Predicted Effects of Mutations in a Nanobody Directed at a Transcription Activator Effector Binding Protein from Sphingobacteriaceae

The target was a transcription activator effector binding protein from Sphingobacteriaceae, and the sequence studied may be only one domain of it. The binder was a nanobody, a single antibody domain that contacts its target mainly through three loops, CDR1, CDR2 and CDR3. Structures and binding effects alike were computed, not measured in a laboratory.

Target sequence: MKNQIIHSFPVIGITVRTSNADGSAAKDIPELWDRFWSANIAAQIPGVISNDVYSIYTAYDGDYTQPYTTLIGYRVENLDHIPEGLSGLLIEGGSYQQRSVKGNLLKGVVFDAWVDIWNSDIPRAYTSDFEVYGEKAQNPEDAVVDIYLSVKL

The site on the target was built largely from helices. Its greasy part included W33, W37, L105, L106, F111, V115 and W118, joined by Y133 from a strand and P140 from a loop. Acidic residues, D34, D112 and D116, lay among these, as did the basic K27 and K107. The loop from N20 to G23 formed one edge.

Starting binder sequence: QVQLQESGGGLVQPGGSLRLSCAASGSTENIPRVGWYRQDPGKGRELVALIASSDKKDYAGSVKGRFTISRDNAKNTVYLEMSSLKPEDTAVYYCNAYRLKTVFRYEDFWGQGTQVTVSS

Here is the predicted structure of the unmutated complex.
């Protein structure tokens, strides 16, 4: 785990409003991923600058126990043209705590990392948090996924 | 296919204890977490506790210190030990799991529920 400053950057993708507290996220987030791939959302996003897929948690009503928005998408050059049905988001610059999750994604290692985060005393800012699925995440049985948590200074 | 069966509900006095069981059968591989949820009539469903495949746990604030979730992998069973029960804990308790078919596709499974009633 390490803290770093990240400059703001734009993403375009698809979204869902959800919550952990009522169990909706356990259905809504996988369904959003299914839409992302089955509707070939990647082909609809203009100005993609990286093949990394971002899973972003944002617009929190409070902490992780309150409603929030999930966006799945790509980092783009700008937000000038957002296709119908897609959403744009500018990730706020600031201090983030980064951690890498290694393992078999089908065994739920990313979820396991989130349970650690929820049980921790990390001073989360709850602006936007995100998971990065890059080249090292392509083999699900032996993947590396980077998690970035917005934190207070 | 995964089948979940809850048991252990019942009527109990305030301050009492109950142990709920969620027995899983069928193809139980690739289940990243199991959760207990509860629902009062006419209200939305509420997460009570969850346990990850690594045995890491998280609890709703309203039950922290009173409820304990655990798992017996040999029996494919998840337990919810409930103590210091209050009338506001009265609800149908559901066990939930999902199985990952791929990293991004899942199957969602719910049990039938077990009633817990805490009455003075």

Residues were numbered sequentially along each chain. In the starting model, CDR3 of the binder covered the greasy helices, CDR2 faced the acidic residues, and R33 of CDR1 lay against F111. Framework residues Y37 and L47 met the N20 to G23 loop. This design was the first incumbent.

1. The mutation R105→K lay in CDR3, where the binder's R105 formed a salt bridge with the target's D34. Next to the incumbent, the R105→K mutant was predicted to bind the target about equally well, and the incumbent was retained. K105 kept the salt bridge and also rested against D34, while V103 gained contact with L106. Both side chains carry a positive charge, which probably explains the neutral result.

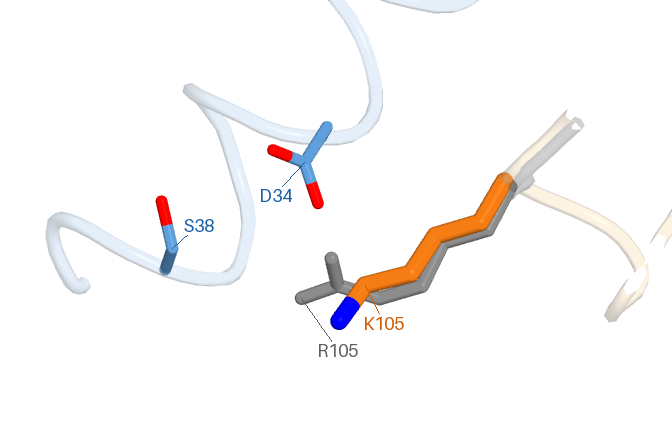
Close-up of R105→K near the target's D34 and S38, with the old side chain in gray, the new one in orange and the target's residues in blue. Each close-up shows one of several predicted models, with close polar atoms joined by dashes; the description keeps to bonds found in a majority of the models.

2. The next mutant combined P32→R in CDR1 with L100→I in CDR3. P32 made only marginal contact with the target's K107, G108 and F111, whereas L100 lay against L106. Mutant P32→R + L100→I, modelled against the target, showed a large predicted loss in affinity and was not carried forward. No reliable placement was obtained, so its contacts are unknown. Positive R32 near K107 may have been unfavorable, but the two mutations were not separated.

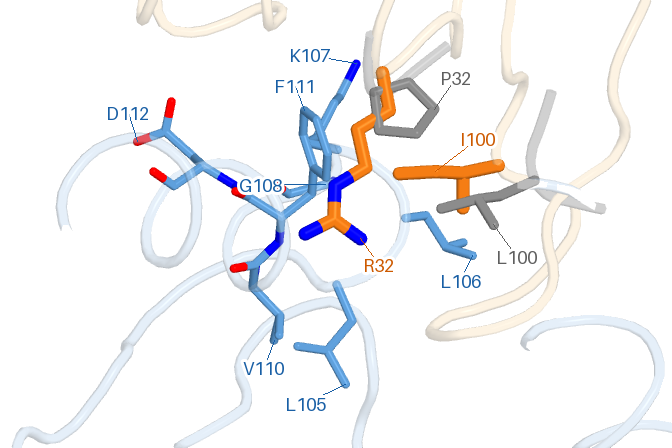
L100→I and P32→R, laid onto the earlier design's pose, near target residues L105, L106, K107, G108, V110, F111 and D112.

3. N30→Y in CDR1 was joined to V103→F in CDR3. N30 had slight contact with the target's L106 and K107, and V103 sat against L105 and P140. The predicted interaction between the target and the N30→Y + V103→F mutant suffered severely, and the incumbent stood. The model again gave no dependable pose. Both new side chains are much bulkier than the old, so crowding was a possible cause, though neither could be singled out.

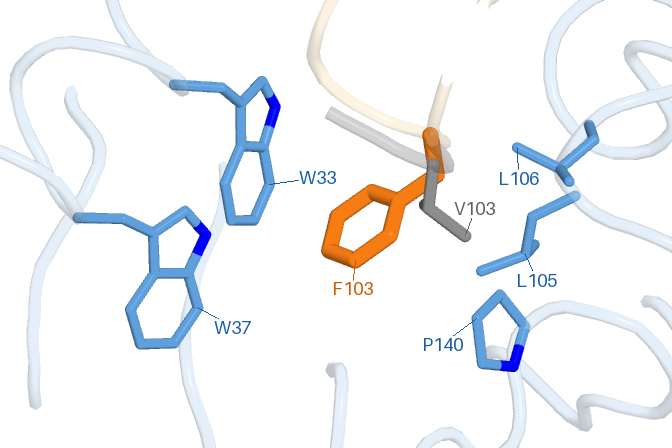
Close-up of V103→F near target residues W33, W37, L105, L106 and P140.

4. D58→L replaced an acidic residue of CDR2 that formed a hydrogen bond with the target's Y64. In the D58→L mutant, the binder's predicted hold on the target was stronger, and this mutant became the incumbent. The bond to Y64 was given up, and L58 rested instead on W118. Contact between two greasy side chains probably more than repaid the lost polar one.

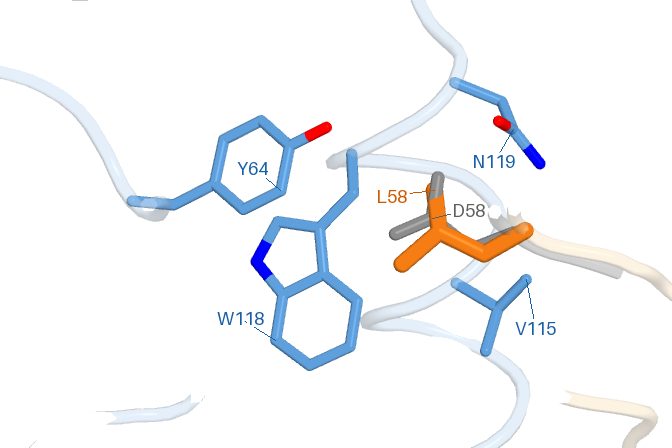
Close-up of D58→L near target residues Y64, V115, W118 and N119.

5. K56→Y in CDR2 was paired with Y106→A in CDR3. K56 formed salt bridges with the target's D112 and D116 and lay against both, while Y106 covered P30. Introduced into the incumbent, K56→Y + Y106→A produced a large predicted loss in binding to the target, and the incumbent was kept. The mutant could not be placed with confidence. Tyrosine cannot replace lysine's positive charge beside two acids, a likely contributor, but the pair was tested only together.

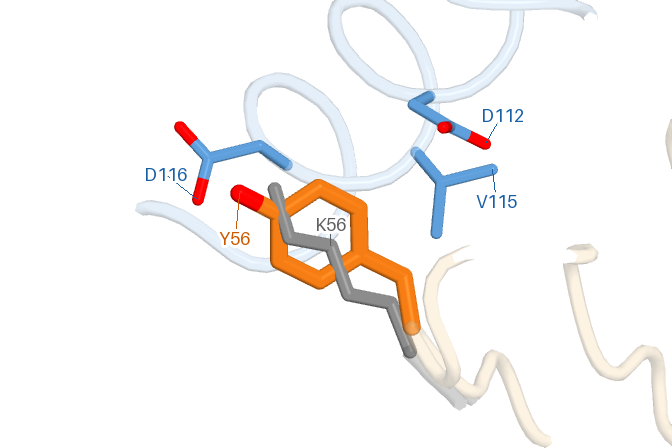
Close-up of K56→Y near target residues D112, V115 and D116.

6. Two neighbors in CDR3 were changed, T102→S and V103→P. T102 grazed the target's L106, and V103 packed against L105 and P140. Next to the incumbent, the T102→S + V103→P mutant was predicted to bind the target better, and it became the incumbent. S102 and P103 touched the same target residues as their predecessors, so the contacts do not explain the gain. Proline's rigidity may have steadied the loop, but the mutations were not tested apart.

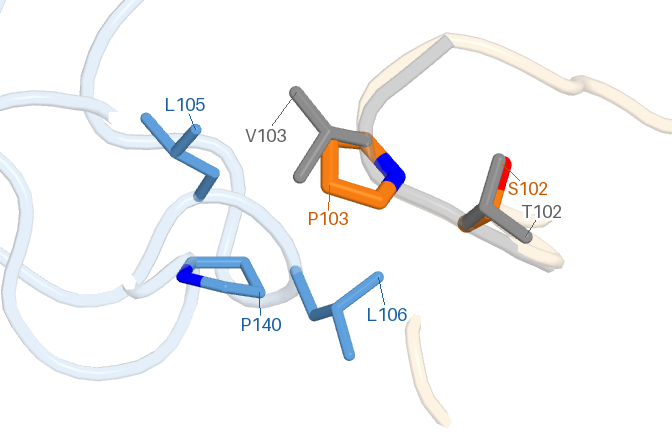
Close-up of V103→P and T102→S near target residues L105, L106 and P140.

7. K57→V in CDR2 was combined with R105→N in CDR3. The backbone of K57 formed a hydrogen bond with the target's N119, and R105 held its salt bridge with D34. Mutant K57→V + R105→N, modelled against the target, showed about the same predicted affinity, and the incumbent was retained. V57 kept the backbone bond, N105 had no lasting contact, and K56 no longer touched V115. The loss of the D34 salt bridge thus carried no visible net penalty in this pair.

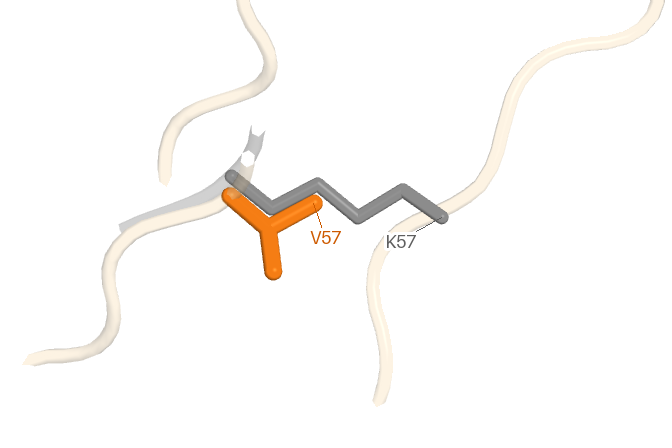
Close-up of K57→V, with no target residue close enough to be drawn.

8. R33→A in CDR1 accompanied F104→Y in CDR3. R33 lay against the target's F111, and F104 filled a greasy patch formed by W33, W37 and Y133. The predicted interaction between the target and the R33→A + F104→Y mutant suffered, and the incumbent stood. A33 still met F111, but Y104 lost Y133; A52 also lost F111 and K56 lost V115, while Y98 gained A26. Alanine offers less surface than arginine, and tyrosine adds a polar group in a greasy setting; either could have contributed.

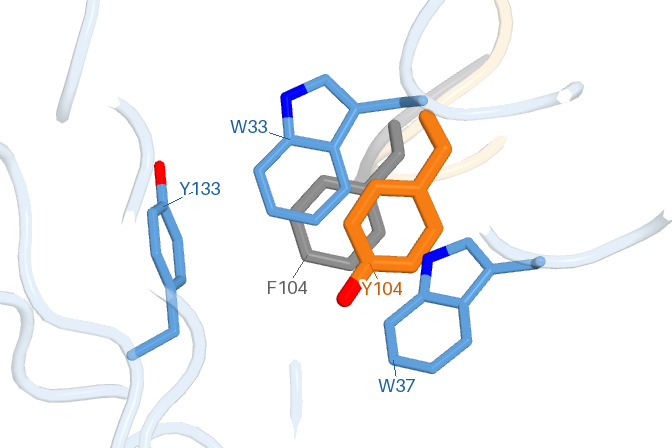
Close-up of F104→Y near target residues W33, W37 and Y133.

9. R33→L in CDR1 was tried with S54→N in CDR2. R33 rested on the target's F111, and S54 formed a hydrogen bond with D112. In the R33→L + S54→N mutant, the binder's predicted hold on the target was far weaker, and the mutant was set aside. L33 had only fleeting contact with F111 and V115, while N54 leaned on D112 without the former bond. S53 gained a bond to D112, P32 met F111, A52 moved from F111 to V115, and K56 lost V115. Weaker contact at 33 and the lost bond at 54 are both plausible causes.

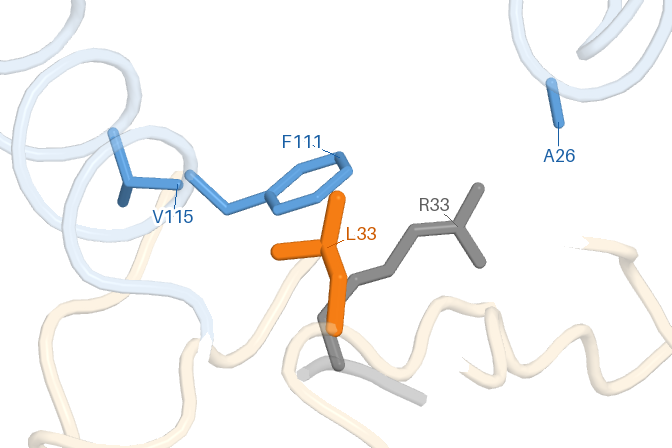
Close-up of R33→L near target residues A26, F111 and V115.

10. R33→M in CDR1 was coupled with F104→L in CDR3. The old residues were again R33, lying on the target's F111, and F104, set among W33, W37 and Y133. Introduced into the incumbent, R33→M + F104→L produced a predicted loss in binding to the target, and the incumbent was kept. M33 still touched F111, but L104 no longer reached W37. P32 and Y106 gained F111 and Y98 gained A26, while A52 lost F111. Leucine lacks phenylalanine's aromatic ring, a possible but unisolated cause.

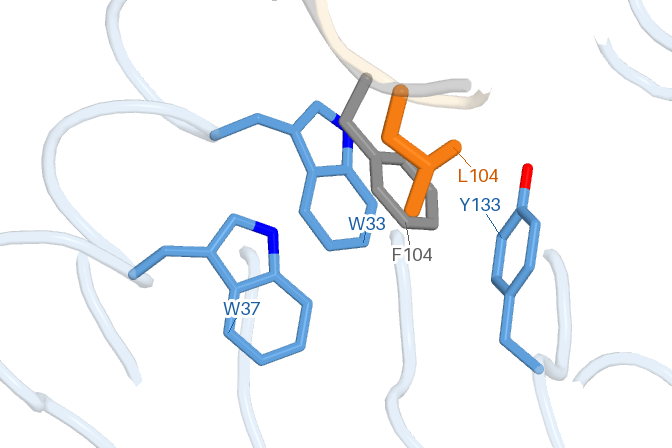
Close-up of F104→L near target residues W33, W37 and Y133.

11. N30→E in CDR1 and S54→D in CDR2 each introduced an acid. N30 only skimmed the target's L106 and K107, and S54 was hydrogen-bonded to D112. Next to the incumbent, the N30→E + S54→D mutant was predicted to bind the target worse, and the incumbent remained. E30 formed a salt bridge with K107, but D54 sat close to the like-charged D112 and D116. S53 gained bonds to D112 and Y98 gained A26, whereas K56 lost V115 and F104 lost Y133. Repulsion around D54 probably outweighed the new salt bridge.

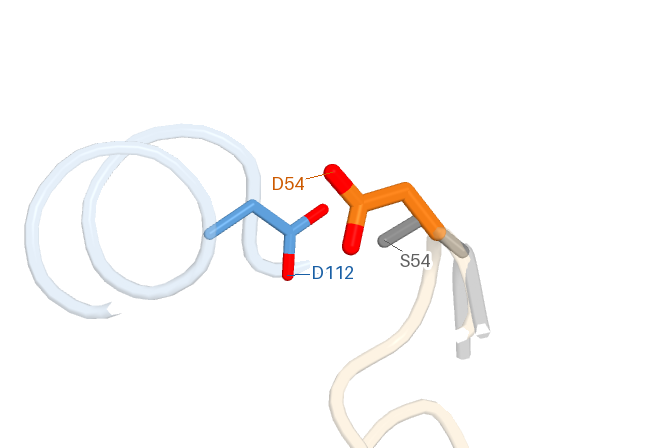
Close-up of S54→D near the target's D112.

12. K57→T in CDR2 was joined to Y106→A in CDR3. K57 offered a backbone hydrogen bond to the target's N119, and Y106 lay on P30. Mutant K57→T + Y106→A, modelled against the target, showed a predicted gain in affinity and became the incumbent. T57 kept the backbone bond and A106 still touched P30. P32 gained G108 and Y98 gained A26, while K56 lost V115. The smaller alanine may have let neighboring residues sit closer, but the gain belongs to the pair.

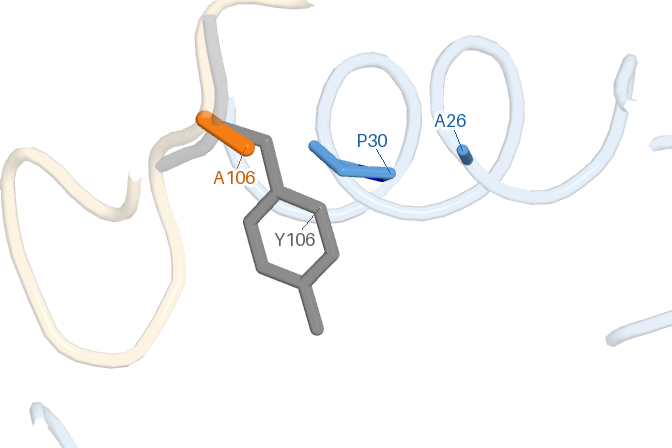
Close-up of Y106→A near target residues A26 and P30.

13. N30→P was made alone in CDR1, where N30 brushed the target's L106 and K107. The predicted interaction between the target and the N30→P mutant was essentially unaffected, and the incumbent was retained. P30 of the binder made no lasting contact; P32 lost G108, and K56 lost its salt bridge with D112. Little had depended on N30's weak contact, although the unchanged result despite the other losses is not explained by the contacts.

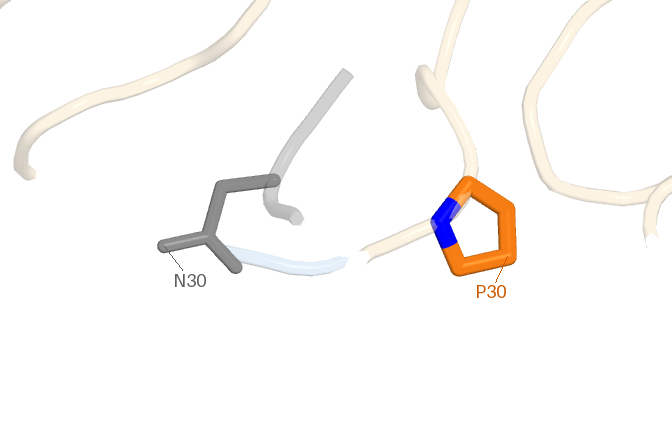
Close-up of N30→P, with the old binder laid onto the new pose and no target residue close enough to be drawn.

14. R105→T and D108→T both fell in CDR3. In the incumbent, R105 had only loose contact with the target's D34, and D108 had little with K27. In the R105→T + D108→T mutant, the binder's predicted hold on the target was stronger, and this mutant became the incumbent. T105 rested on D34, and T108 formed a hydrogen bond to the backbone of A26. P32 also gained F111, and W110 gained G23. The new bond at 108 was a probable contributor, but the two mutations were not separated.

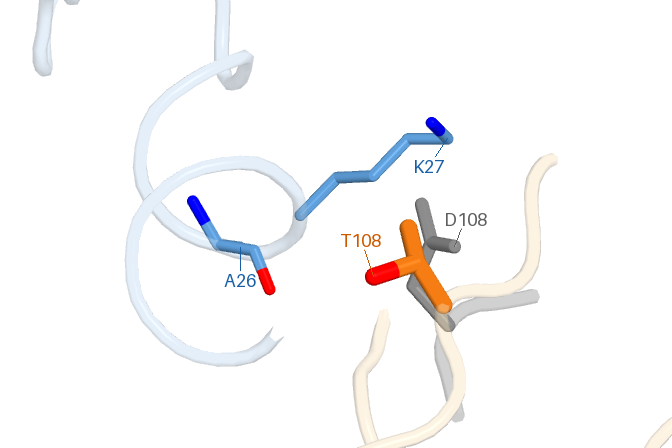
Close-up of D108→T near target residues A26 and K27.

15. F104→V was tested alone in CDR3, where F104 packed among the target's W33, W37 and Y133. Introduced into the incumbent, F104→V produced no clear net change in predicted binding to the target, and the incumbent stood. V104 kept W33 and Y133 but lost W37, while N30 gained L106 and T105 gained W33. Valine is smaller but still greasy, which may be why it was tolerated.

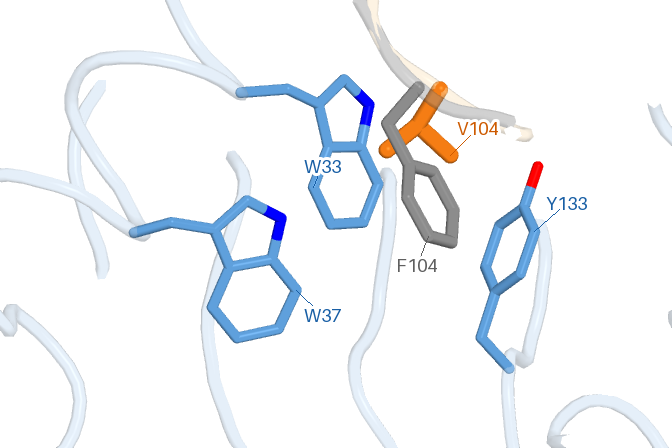
Close-up of F104→V near target residues W33, W37 and Y133.

16. L100→A, also in CDR3, shortened a side chain that lay against the target's L106. Next to the incumbent, the L100→A mutant was predicted to bind the target about equally well, and it did not replace the incumbent. A100 still touched L106, and Y98 gained P30; P32 lost G108 and F111, and A52 lost F111. The retained greasy contact may have limited the cost of the smaller residue.

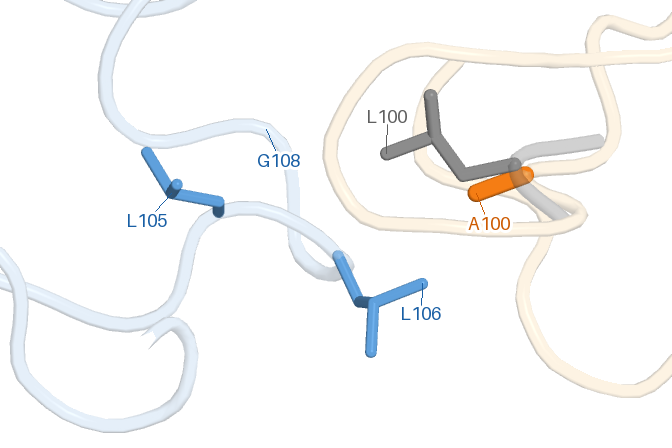
Close-up of L100→A near target residues L105, L106 and G108.

17. A52→E in CDR2 was combined with Y98→H in CDR3. A52 lay on the target's F111, and Y98 on A26. Mutant A52→E + Y98→H, modelled against the target, showed a large predicted loss in affinity, and the incumbent was kept. E52 touched F111 and V115 but came close to D112, of like charge. H98 still met A26, while P32 lost F111 and W110 lost G23. Repulsion between E52 and D112 was a likely cause, though the effect of Y98→H remained unresolved.

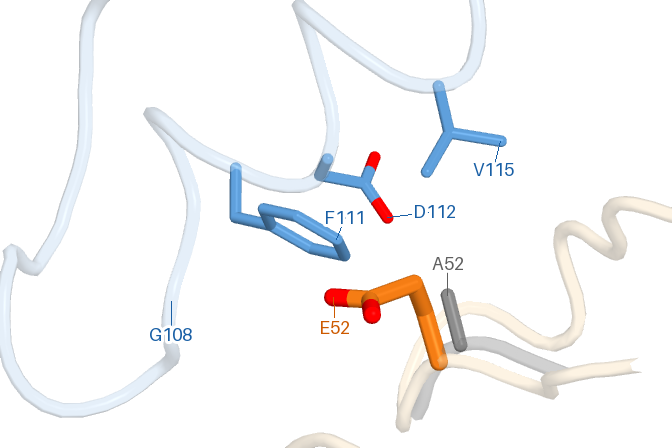
Close-up of A52→E near target residues G108, F111, D112 and V115.

18. A106→V enlarged the small CDR3 residue that rested on the target's P30. The predicted interaction between the target and the A106→V mutant suffered, and the incumbent was retained. V106 still touched P30, but P32 lost G108 and F111, and W110 lost G23. The bulkier side chain may have disturbed the fit around it, since its own contact survived.

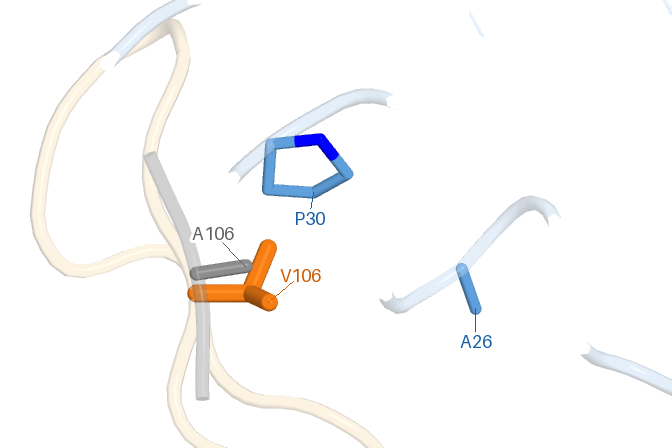
Close-up of A106→V near target residues A26 and P30.

The best design overall was therefore the mutant carrying R105→T + D108→T on top of the earlier accepted mutations, D58→L, T102→S + V103→P and K57→T + Y106→A. Its binding was predicted to be far better than that of the starting design, and its modelled interface was confident.

Final binder sequence: QVQLQESGGGLVQPGGSLRLSCAASGSTENIPRVGWYRQDPGKGRELVALIASSDKTLYAGSVKGRFTISRDNAKNTVYLEMSSLKPEDTAVYYCNAYRLKSPFTAETFWGQGTQVTVSS

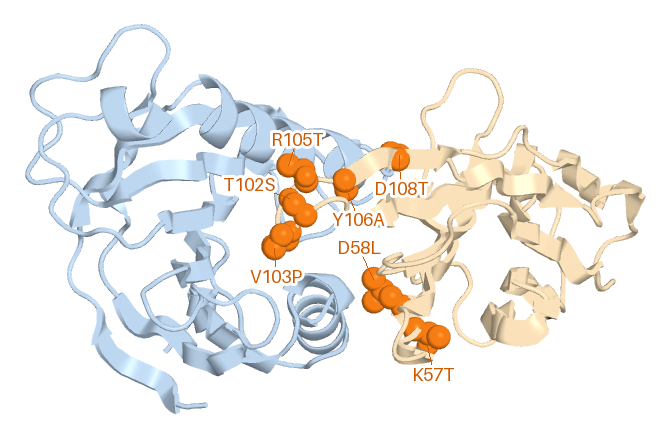
The whole final complex, with the target in pale blue, the binder in pale orange and the side chains that differ from the start as orange spheres.

Taken together, the predictions favored a binder that matched the target's greasy and acidic areas separately. Around W118, a greasy side chain at 58 was preferred to an acid, the clearest single gain. Facing D112 and D116, the models favored a positive lysine at 56 and a small, hydrogen-bonding serine at 54. Acids at 52 and 54 appeared only in weaker mutants, where like charges met, although each had a partner mutation.

At 33, arginine against F111 was the safest choice: alanine, leucine and methionine all accompanied losses, but never alone. Position 104 suited a greasy residue facing W33 and Y133; phenylalanine also reached W37, yet valine was predicted to do about as well. Position 100 needed only modest greasy contact with L106, since alanine was tolerated. Proline at 103, against L105 and P140, belonged to an improved pair, whereas phenylalanine there belonged to a failed one.

Near P30, position 106 favored a small alanine over valine. Threonine at 108, bonded to the backbone of A26, was promising but tested only with R105→T. A positive charge at 105 appeared dispensable, despite D34 nearby. At 57 the contact with N119 came from the backbone, so the side chain could vary. Position 30 gave little, and proline there was neutral. Y37, L47 and L50 also carried contacts, to the N20 to G23 loop and F111, but were never varied, so their preferences remain open. The main things to avoid were added acids beside D112, loss of the lysine at 56, and extra bulk at 106.